# Tuning a minibinder against a Legionella thiol-disulfide oxidoreductase

The target is a Legionella thiol-disulfide oxidoreductase, or possibly one domain of it: MRMIRKFLLSTLIFMASSSFSLTNVLFEDTHGQITPFSSLKGKWVFINYWAGWCQTCVDEIPEFNRFYQSHKKKQVALFAVNFDALSLREQKNLIKRHKINYPNLLKDPSNDLHLGDITGVPVTFIFNPKGQLVKTLYGGQTAETLEQVLAENAQQKPRIS

The starting binder has 82 residues: EAYIEFKEISETKLLVILHFDDGSSMEFPVKFKPGKAKEVIKNQKKYKKYEKRLKSGDKEEQVKVVKELVKEMREANKKDNQ

Co-folded model of the target and the binder:
């Protein structure tokens, strides 16, 4: 008697991300809005590092503006962080000049989020709705490449709106 | 094709621009002692070893290459044996 059954165990391949405590992380934007990182559970969180001297960064801003506008109803949070430690006034001037339509953080969250050194720009860090870092994108992005991250990680149930 | 571009900003500052195969780029500043940036530009062939690894289709390799390149440039600046 022969009973050979192939069990395809669906292996949930988790990226082996360390469980970090992010409960104390607070984002403050250039408008004075305070957003606890823990309050972003259930949302995709995109953190884009940029600088005014970075032509590739400036060129991608319209793509990030489009992506942000398309997804503000769909559980996406997008934040810009200036690579240079600029004053509030300097940041507001750059935001206005480059017509950035998404929130810009006053302080670099990289230490609090355990992102390591930010060595160059543009770089985009992407956290899933569980608050786990799942992707790091180097170089200029398009709205399409940002959409592809959502599609590749579409384990979340669609929101009915 | 992927390639590395060096742009002198000042006597002590170099902008390194990584061009990926997909036409996107990443930029990072590197500080040097006076005169060192021009030496790096003159000897830029030593960094060509990274260009093959900057292919756009392998995002994990891109991250690895950027970290290795930045580490090498920072170490070169620290090893100031005149």
């Amino acid at each position: 008697m022969r009973m050979i059954r192939k069990f395809l165990l669906s292996t949930l391949i988790f990226m082996a991300s360390s469980s970090f405590s992010l409960t104390n992380v607070l984002f403050e934007d250039t408008h004075g809005q305070i957003t606890p990182f823990s309050s972003l559970k259930g949302k995709w969180v995109f953190i884009n590092y940029w600088a005014g001297w970075c032509q590739t960064c400036v060129d991608e801003i319209p793509e990030f503006n489009r992506f942000y506008q398309s997804h503000k109803k769909k559980q996406v949070a997008l934040f810009a962080v200036n690579f240079d430690a600029l004053s509030l006034r300097e940041q507001k001037n750059l935001i206005k000049r480059h017509k950035i339509n998404y929130p810009n953080l006053l302080k670099d969250p990289s230490n609090d989020l355990h992102l390591g050194d930010i060595t160059g720009v543009p770089v985009t860090f992407i956290f899933n709705p569980k608050g786990q870092l799942v992707k790091t994108l180097y170089g200029g992005q398009t709205a399409e490449t940002l959409e592809q991250v959502l599609a590749e990680n579409a384990q979340q149930k669609p929101r009915i709106s | 094709e992927a390639y590395i571009e060096f742009k002198e900003i000042s006597e002590t500052k170099l902008l390194v621009i990584l061009h990926f195969d997909d036409g996107s780029s990443m930029e990072f500043p590197v500080k040097f002692k006076p005169g060192k940036a021009k030496e790096v530009i003159k000897n830029q062939k030593k960094y060509k070893k990274y260009e093959k690894r900057l292919k756009s289709g392998d995002k994990e390799e891109q991250v690895k290459v950027v970290k290795e390149l930045v580490k090498e440039m920072r170490e070169a600046n620290k090893k100031d044996n005149q």

The target site is mostly loops, taking in Trp53 to Thr56, Phe83, Asp117 to Val123, and Tyr138 to Gly140. The binder lays its third strand across it, making backbone hydrogen bonds, with support from its second strand and second helix. Plausible as they may seem, all structures and binding effects here are computed, not measured.

## 1. What do L15W and V63A do together?

They are predicted to impair binding severely. The binder's Leu15, on the second strand, rests against target Trp53, and its Val63, on the second helix, against target Tyr138. The mutant cannot be placed reliably, so crowding at 15 and lost packing at 63 both remain possible causes.

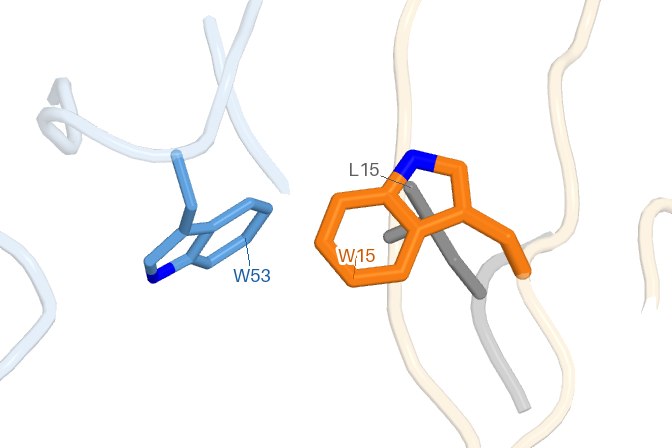
L15W beside target Trp53, with the old side chain gray, the new one orange and the target blue. Throughout, dashed lines are the polar contacts of just the one model drawn; the description keeps to bonds found in a majority of the models.

## 2. How do S25D and E27K fare on the third strand?

This pair comes out ahead in the prediction and becomes the best design so far. Asp25 hydrogen-bonds to target Thr56, giving up serine's backbone bond to target Gly140. Lys27 loses glutamate's bonds to the target's Gln55 and Thr56 backbone, but still bonds to Thr56 and Val121 and now leans on Trp53. In effect, the negative charge moves along the strand while staying near Thr56.

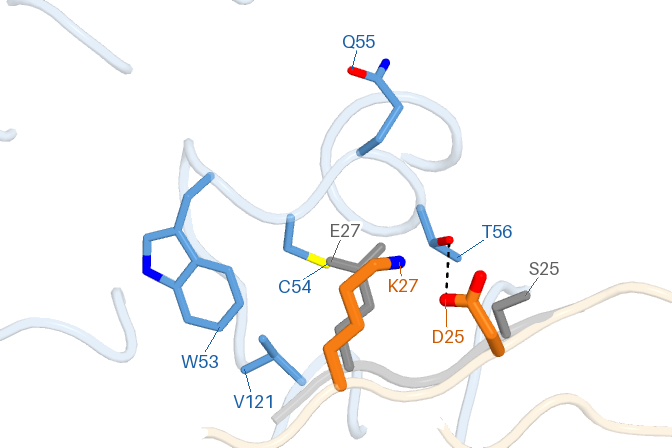
S25D and E27K with target Trp53 to Thr56 and Val121.

## 3. What about S24L and M26R?

Predicted binding falls sharply, and no dependable complex emerges. In the best design so far, Ser24 bonds to the backbone of target Gly140, while Met26 nestles against target Gly120, Val121 and Tyr138. That largely nonpolar spot probably suits a charged arginine poorly, though leucine's lack of a hydroxyl may also matter.

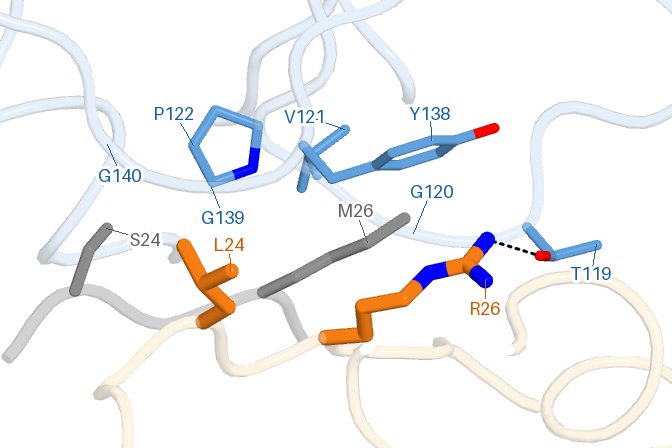
S24L and M26R with target Thr119 to Pro122 and Tyr138 to Gly140.

## 4. Where do D25N and V63E lead?

The variant lands far behind in the prediction. Asn25 still bonds to target Thr56, and Glu63 still meets target Tyr138, but the helix loses touch with target Thr136 and Leu137. Removing a charge at 25 or putting one on the helix's packing face could each be costly.

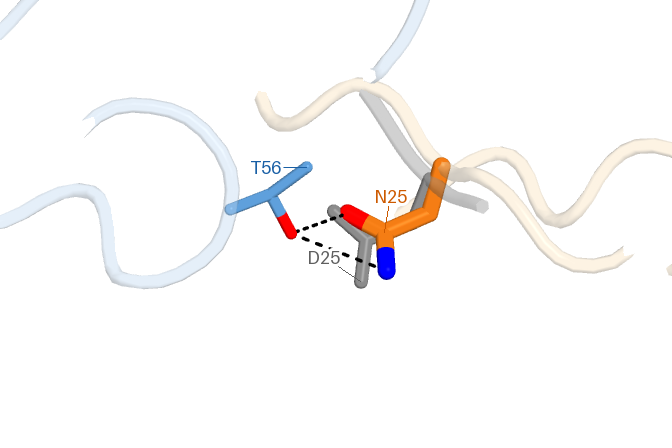
D25N beside target Thr56.

## 5. What happens with K27E alone?

Restoring glutamate is predicted to impair binding greatly. Its bonds to the target's Gln55 and Thr56 backbone return, but Asp25 loses its hydrogen bond to Thr56, and binder Phe20 leaves target Tyr138 and Gly139. The two neighboring acids may repel each other and compete for one polar site.

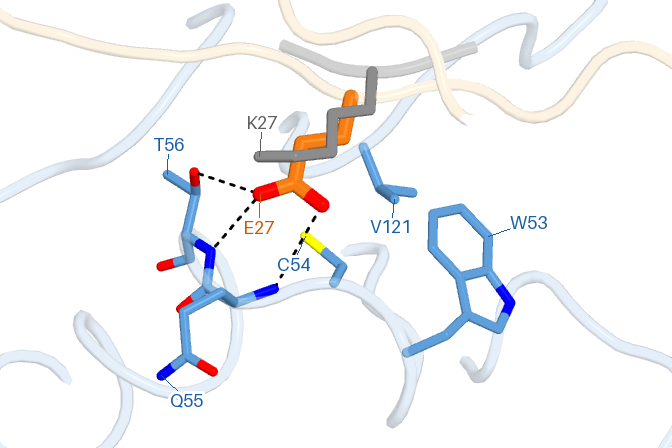
K27E with target Trp53 to Thr56 and Val121.

## 6. How does the binder take L15Y and K59E?

The prediction is about level, so neither is kept. Tyr15 lies against target Trp53, which leucine only grazes. On the helix, Glu59 retains lysine's contact with target Leu137 and adds a salt bridge to target Lys135. Extra contacts evidently need not bring an advantage.

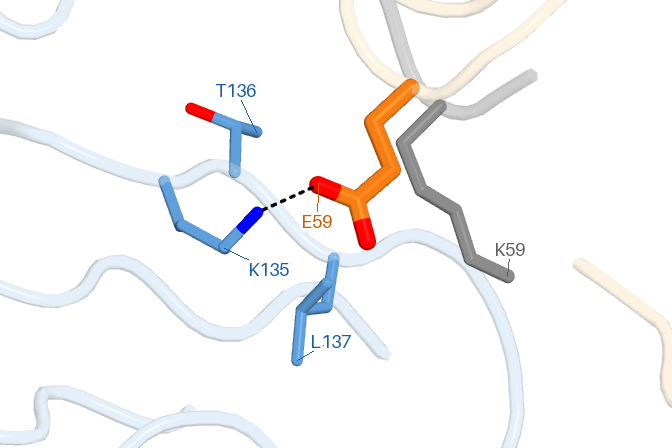
K59E with target Lys135, Thr136 and Leu137.

## 7. What does F28Y change?

This mutation is predicted to improve binding and joins the best design so far. Phe28, on the third strand, touches target Thr119 and Gly120. Tyrosine keeps the Thr119 contact, and binder Lys27 now reaches target Cys54. A hydroxyl may suit this partly polar edge, but no new hydrogen bond to the target explains the gain.

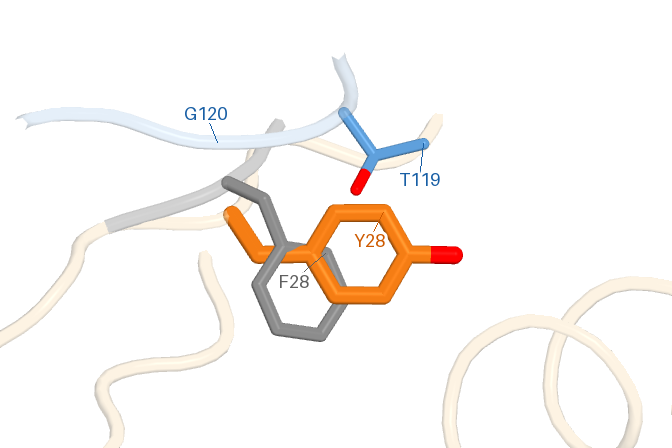
F28Y with target Thr119 and Gly120.

## 8. What comes of D22N?

Predicted binding holds steady, and Asp22 stays. Neither residue makes lasting contact with the target from this binder loop, which may be why the charge matters little.

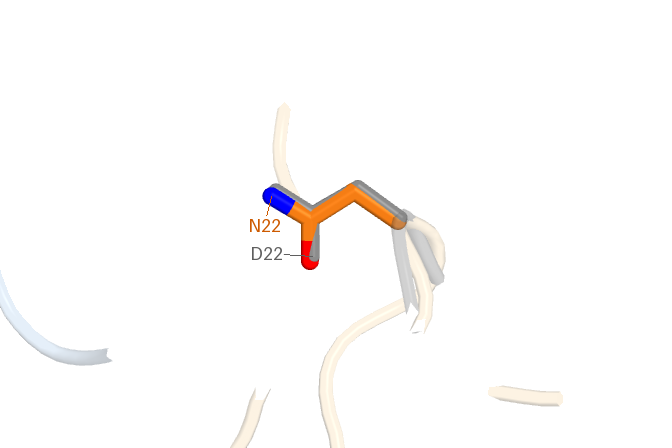
D22N, with no target residue near enough to draw.

## 9. How do K27P and R74S compare?

They roughly tie with the best design so far in the prediction and are set aside. Pro27 lacks lysine's bond to target Thr56 but preserves the backbone bond to target Val121 and the packing on Trp53 and Cys54. Ser74, on the helix, loses arginine's salt bridge to target Asp117. Neither positive side chain appears essential.

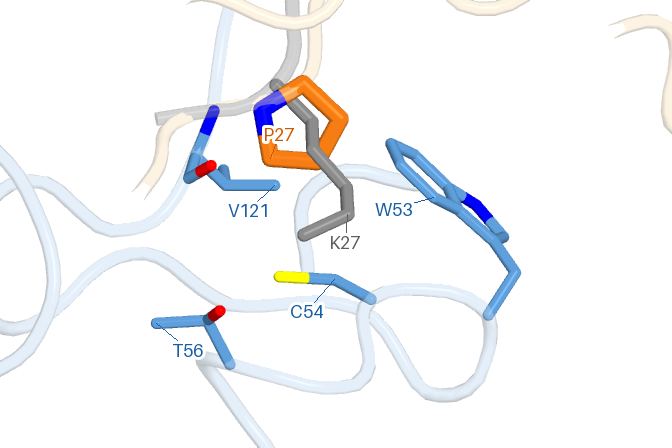
K27P with target Trp53, Cys54, Thr56 and Val121.

## 10. What follows from K27V and Y28H?

The pair leaves predicted binding about the same and is not carried forward. Valine drops the bond to target Thr56 while holding the backbone link to Val121. His28 adds hydrogen bonds to target Thr119, where tyrosine only packs. These effects may cancel, or each may be small.

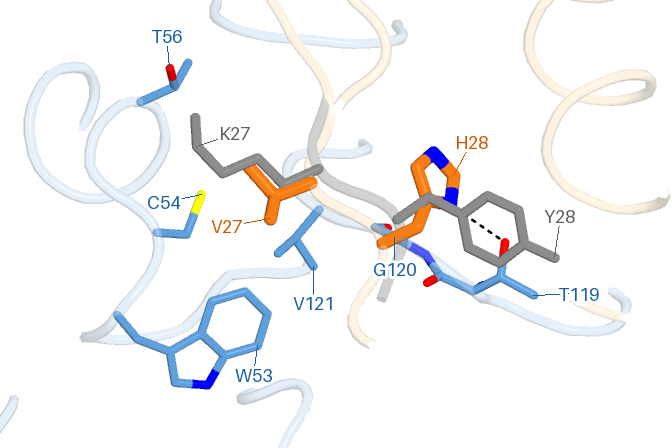
K27V and Y28H with target Trp53, Cys54, Thr56 and Thr119 to Val121.

## 11. What does D25A do alone?

It comes out far behind in the prediction, with no trustworthy placement on the target. Asp25 both touches and hydrogen-bonds to target Thr56. Alanine's methyl group cannot make that bond, and with lysine at 27, neither position offers an acid, which may explain the loss.

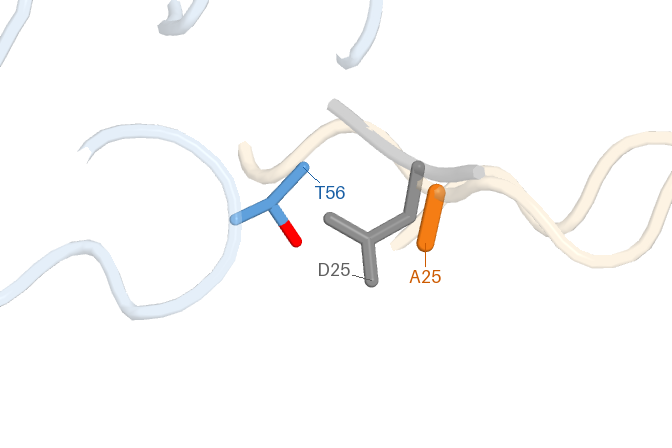
D25A beside target Thr56, with the variant overlaid on the earlier design's pose.

## 12. How does R74K fare?

This round makes no clear difference to predicted binding, so Arg74 remains. Lysine keeps the charge but only brushes target Asp117. As in round 9, the salt bridge looks dispensable.

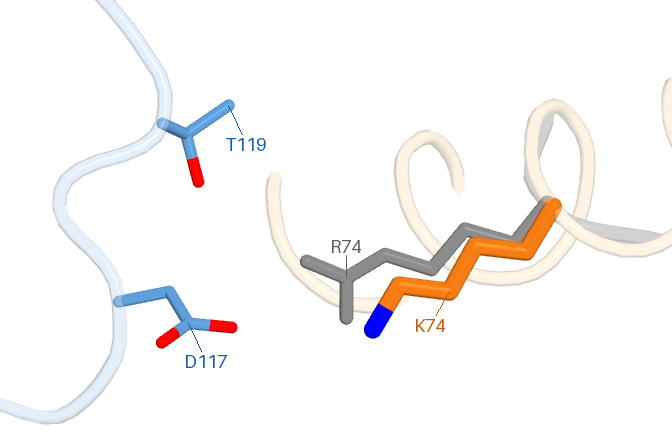
R74K with target Asp117 and Thr119.

## 13. What is the effect of G57K?

It is predicted to impair binding. Neither residue steadily touches the target from this binder loop, so contacts offer no explanation. Glycine may allow a backbone turn that lysine finds harder to adopt.

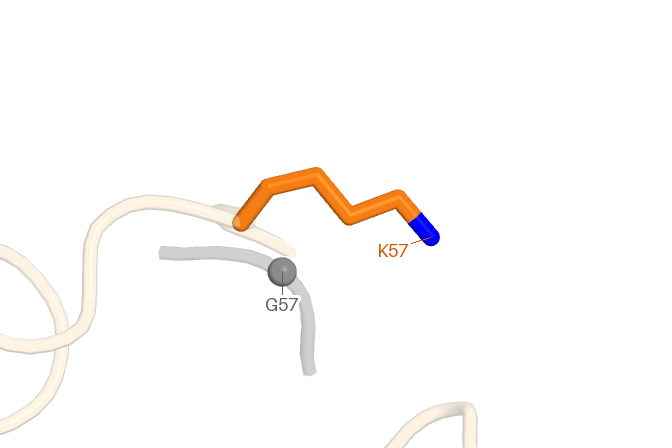
G57K, with no target residue within drawing range.

## 14. Where do S24P and Y28F leave the design?

They put it far behind in the prediction, without a reliable bound arrangement. Beforehand, Ser24 bonds to the backbone of target Gly140 and Tyr28 rests on target Thr119. Earlier designs dock with Phe28, so suspicion falls on proline, which removes a hydroxyl and can distort a strand. S24P is not tested alone, however.

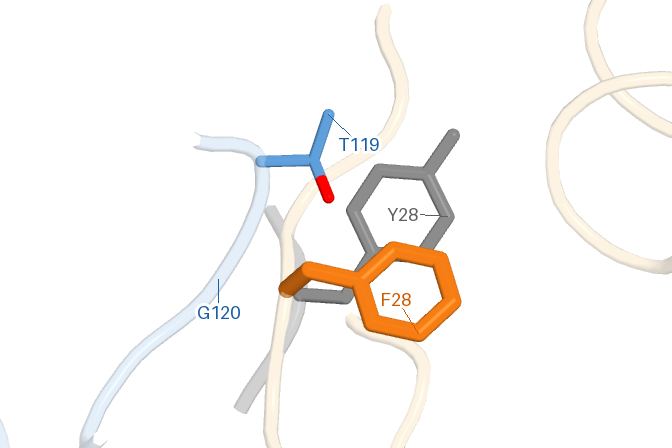
Y28F with target Thr119 and Gly120, with the variant overlaid on the earlier design's pose.

## 15. What does V70I do on the second helix?

The mutant comes out behind in the prediction. Both side chains contact target Thr119, but with isoleucine, binder Lys27 loses touch with target Cys54. The added bulk may nudge the strand out of place.

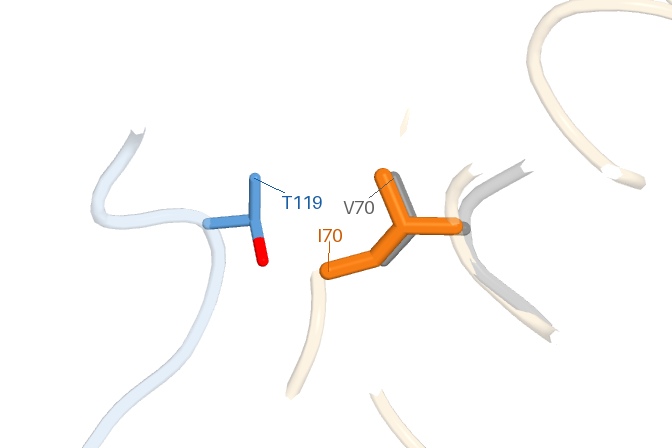
V70I beside target Thr119.

## 16. What happens when D25A and K27E are combined?

Together they are predicted to improve binding, and both are kept. Ala25 gives up aspartate's bond to target Thr56 and only skims the surface. Glu27 adds bonds to the target's Gln55 and Thr56 backbone, retaining those to Thr56 and Val121. Binder Leu15 returns to target Trp53, although the helix sheds some contacts.

Each mutation alone falls far behind in the prediction, in rounds 5 and 11. A likely reading is that this patch wants exactly one acid. Target Gln55 and Thr56 begin a helix, where exposed backbone NH groups welcome a carboxylate, and alanine leaves Glu27 without a competitor.

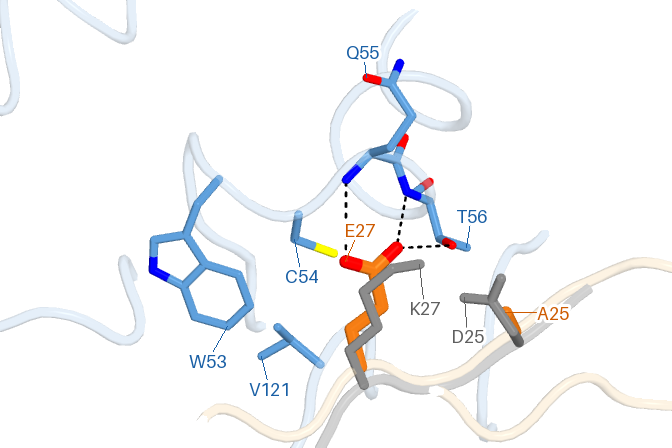
D25A and K27E with target Trp53 to Thr56 and Val121.

## What this target wants from a binder

The best design overall comes from round 16. It differs from the start by S25A and F28Y and finishes far ahead of it in the prediction, with a confidently modelled interface.

Its sequence is: EAYIEFKEISETKLLVILHFDDGSAMEYPVKFKPGKAKEVIKNQKKYKKYEKRLKSGDKEEQVKVVKELVKEMREANKKDNQ

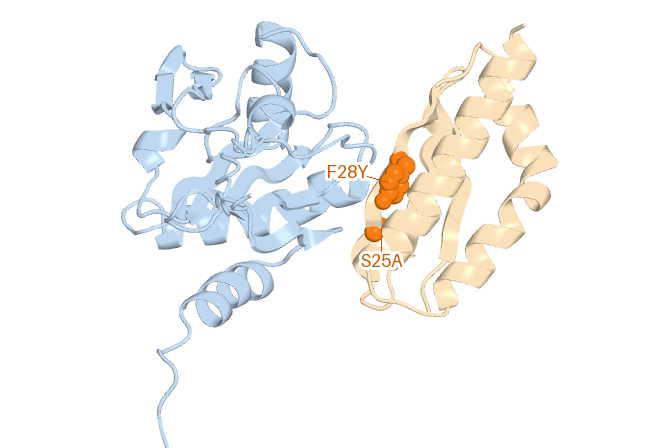
The final complex, with the target pale blue, the binder pale orange and side chains that differ from the start as orange spheres.

The predictions favor a binder strand that pairs with target Val121 and offers one acid near target Thr56, ideally Glu27 beside a small, neutral Ala25. They prefer tyrosine to phenylalanine at 28, against target Thr119.

Around that anchor, the favored design uses nonpolar packing. Binder Ile9, Leu15 and Pro29 meet target Trp53, while binder Phe20, Met26 and Val63 gather around target Tyr138. A small Ser24 fits against target Gly140.

The predictions argue against acids at both 25 and 27 or at neither, isoleucine at 70 and lysine at 57. Paired mutations also cast doubt on charges at 26 or 63, leucine or proline at 24, and Trp15 with Ala63. Salt bridges at the rim show no clear predicted benefit.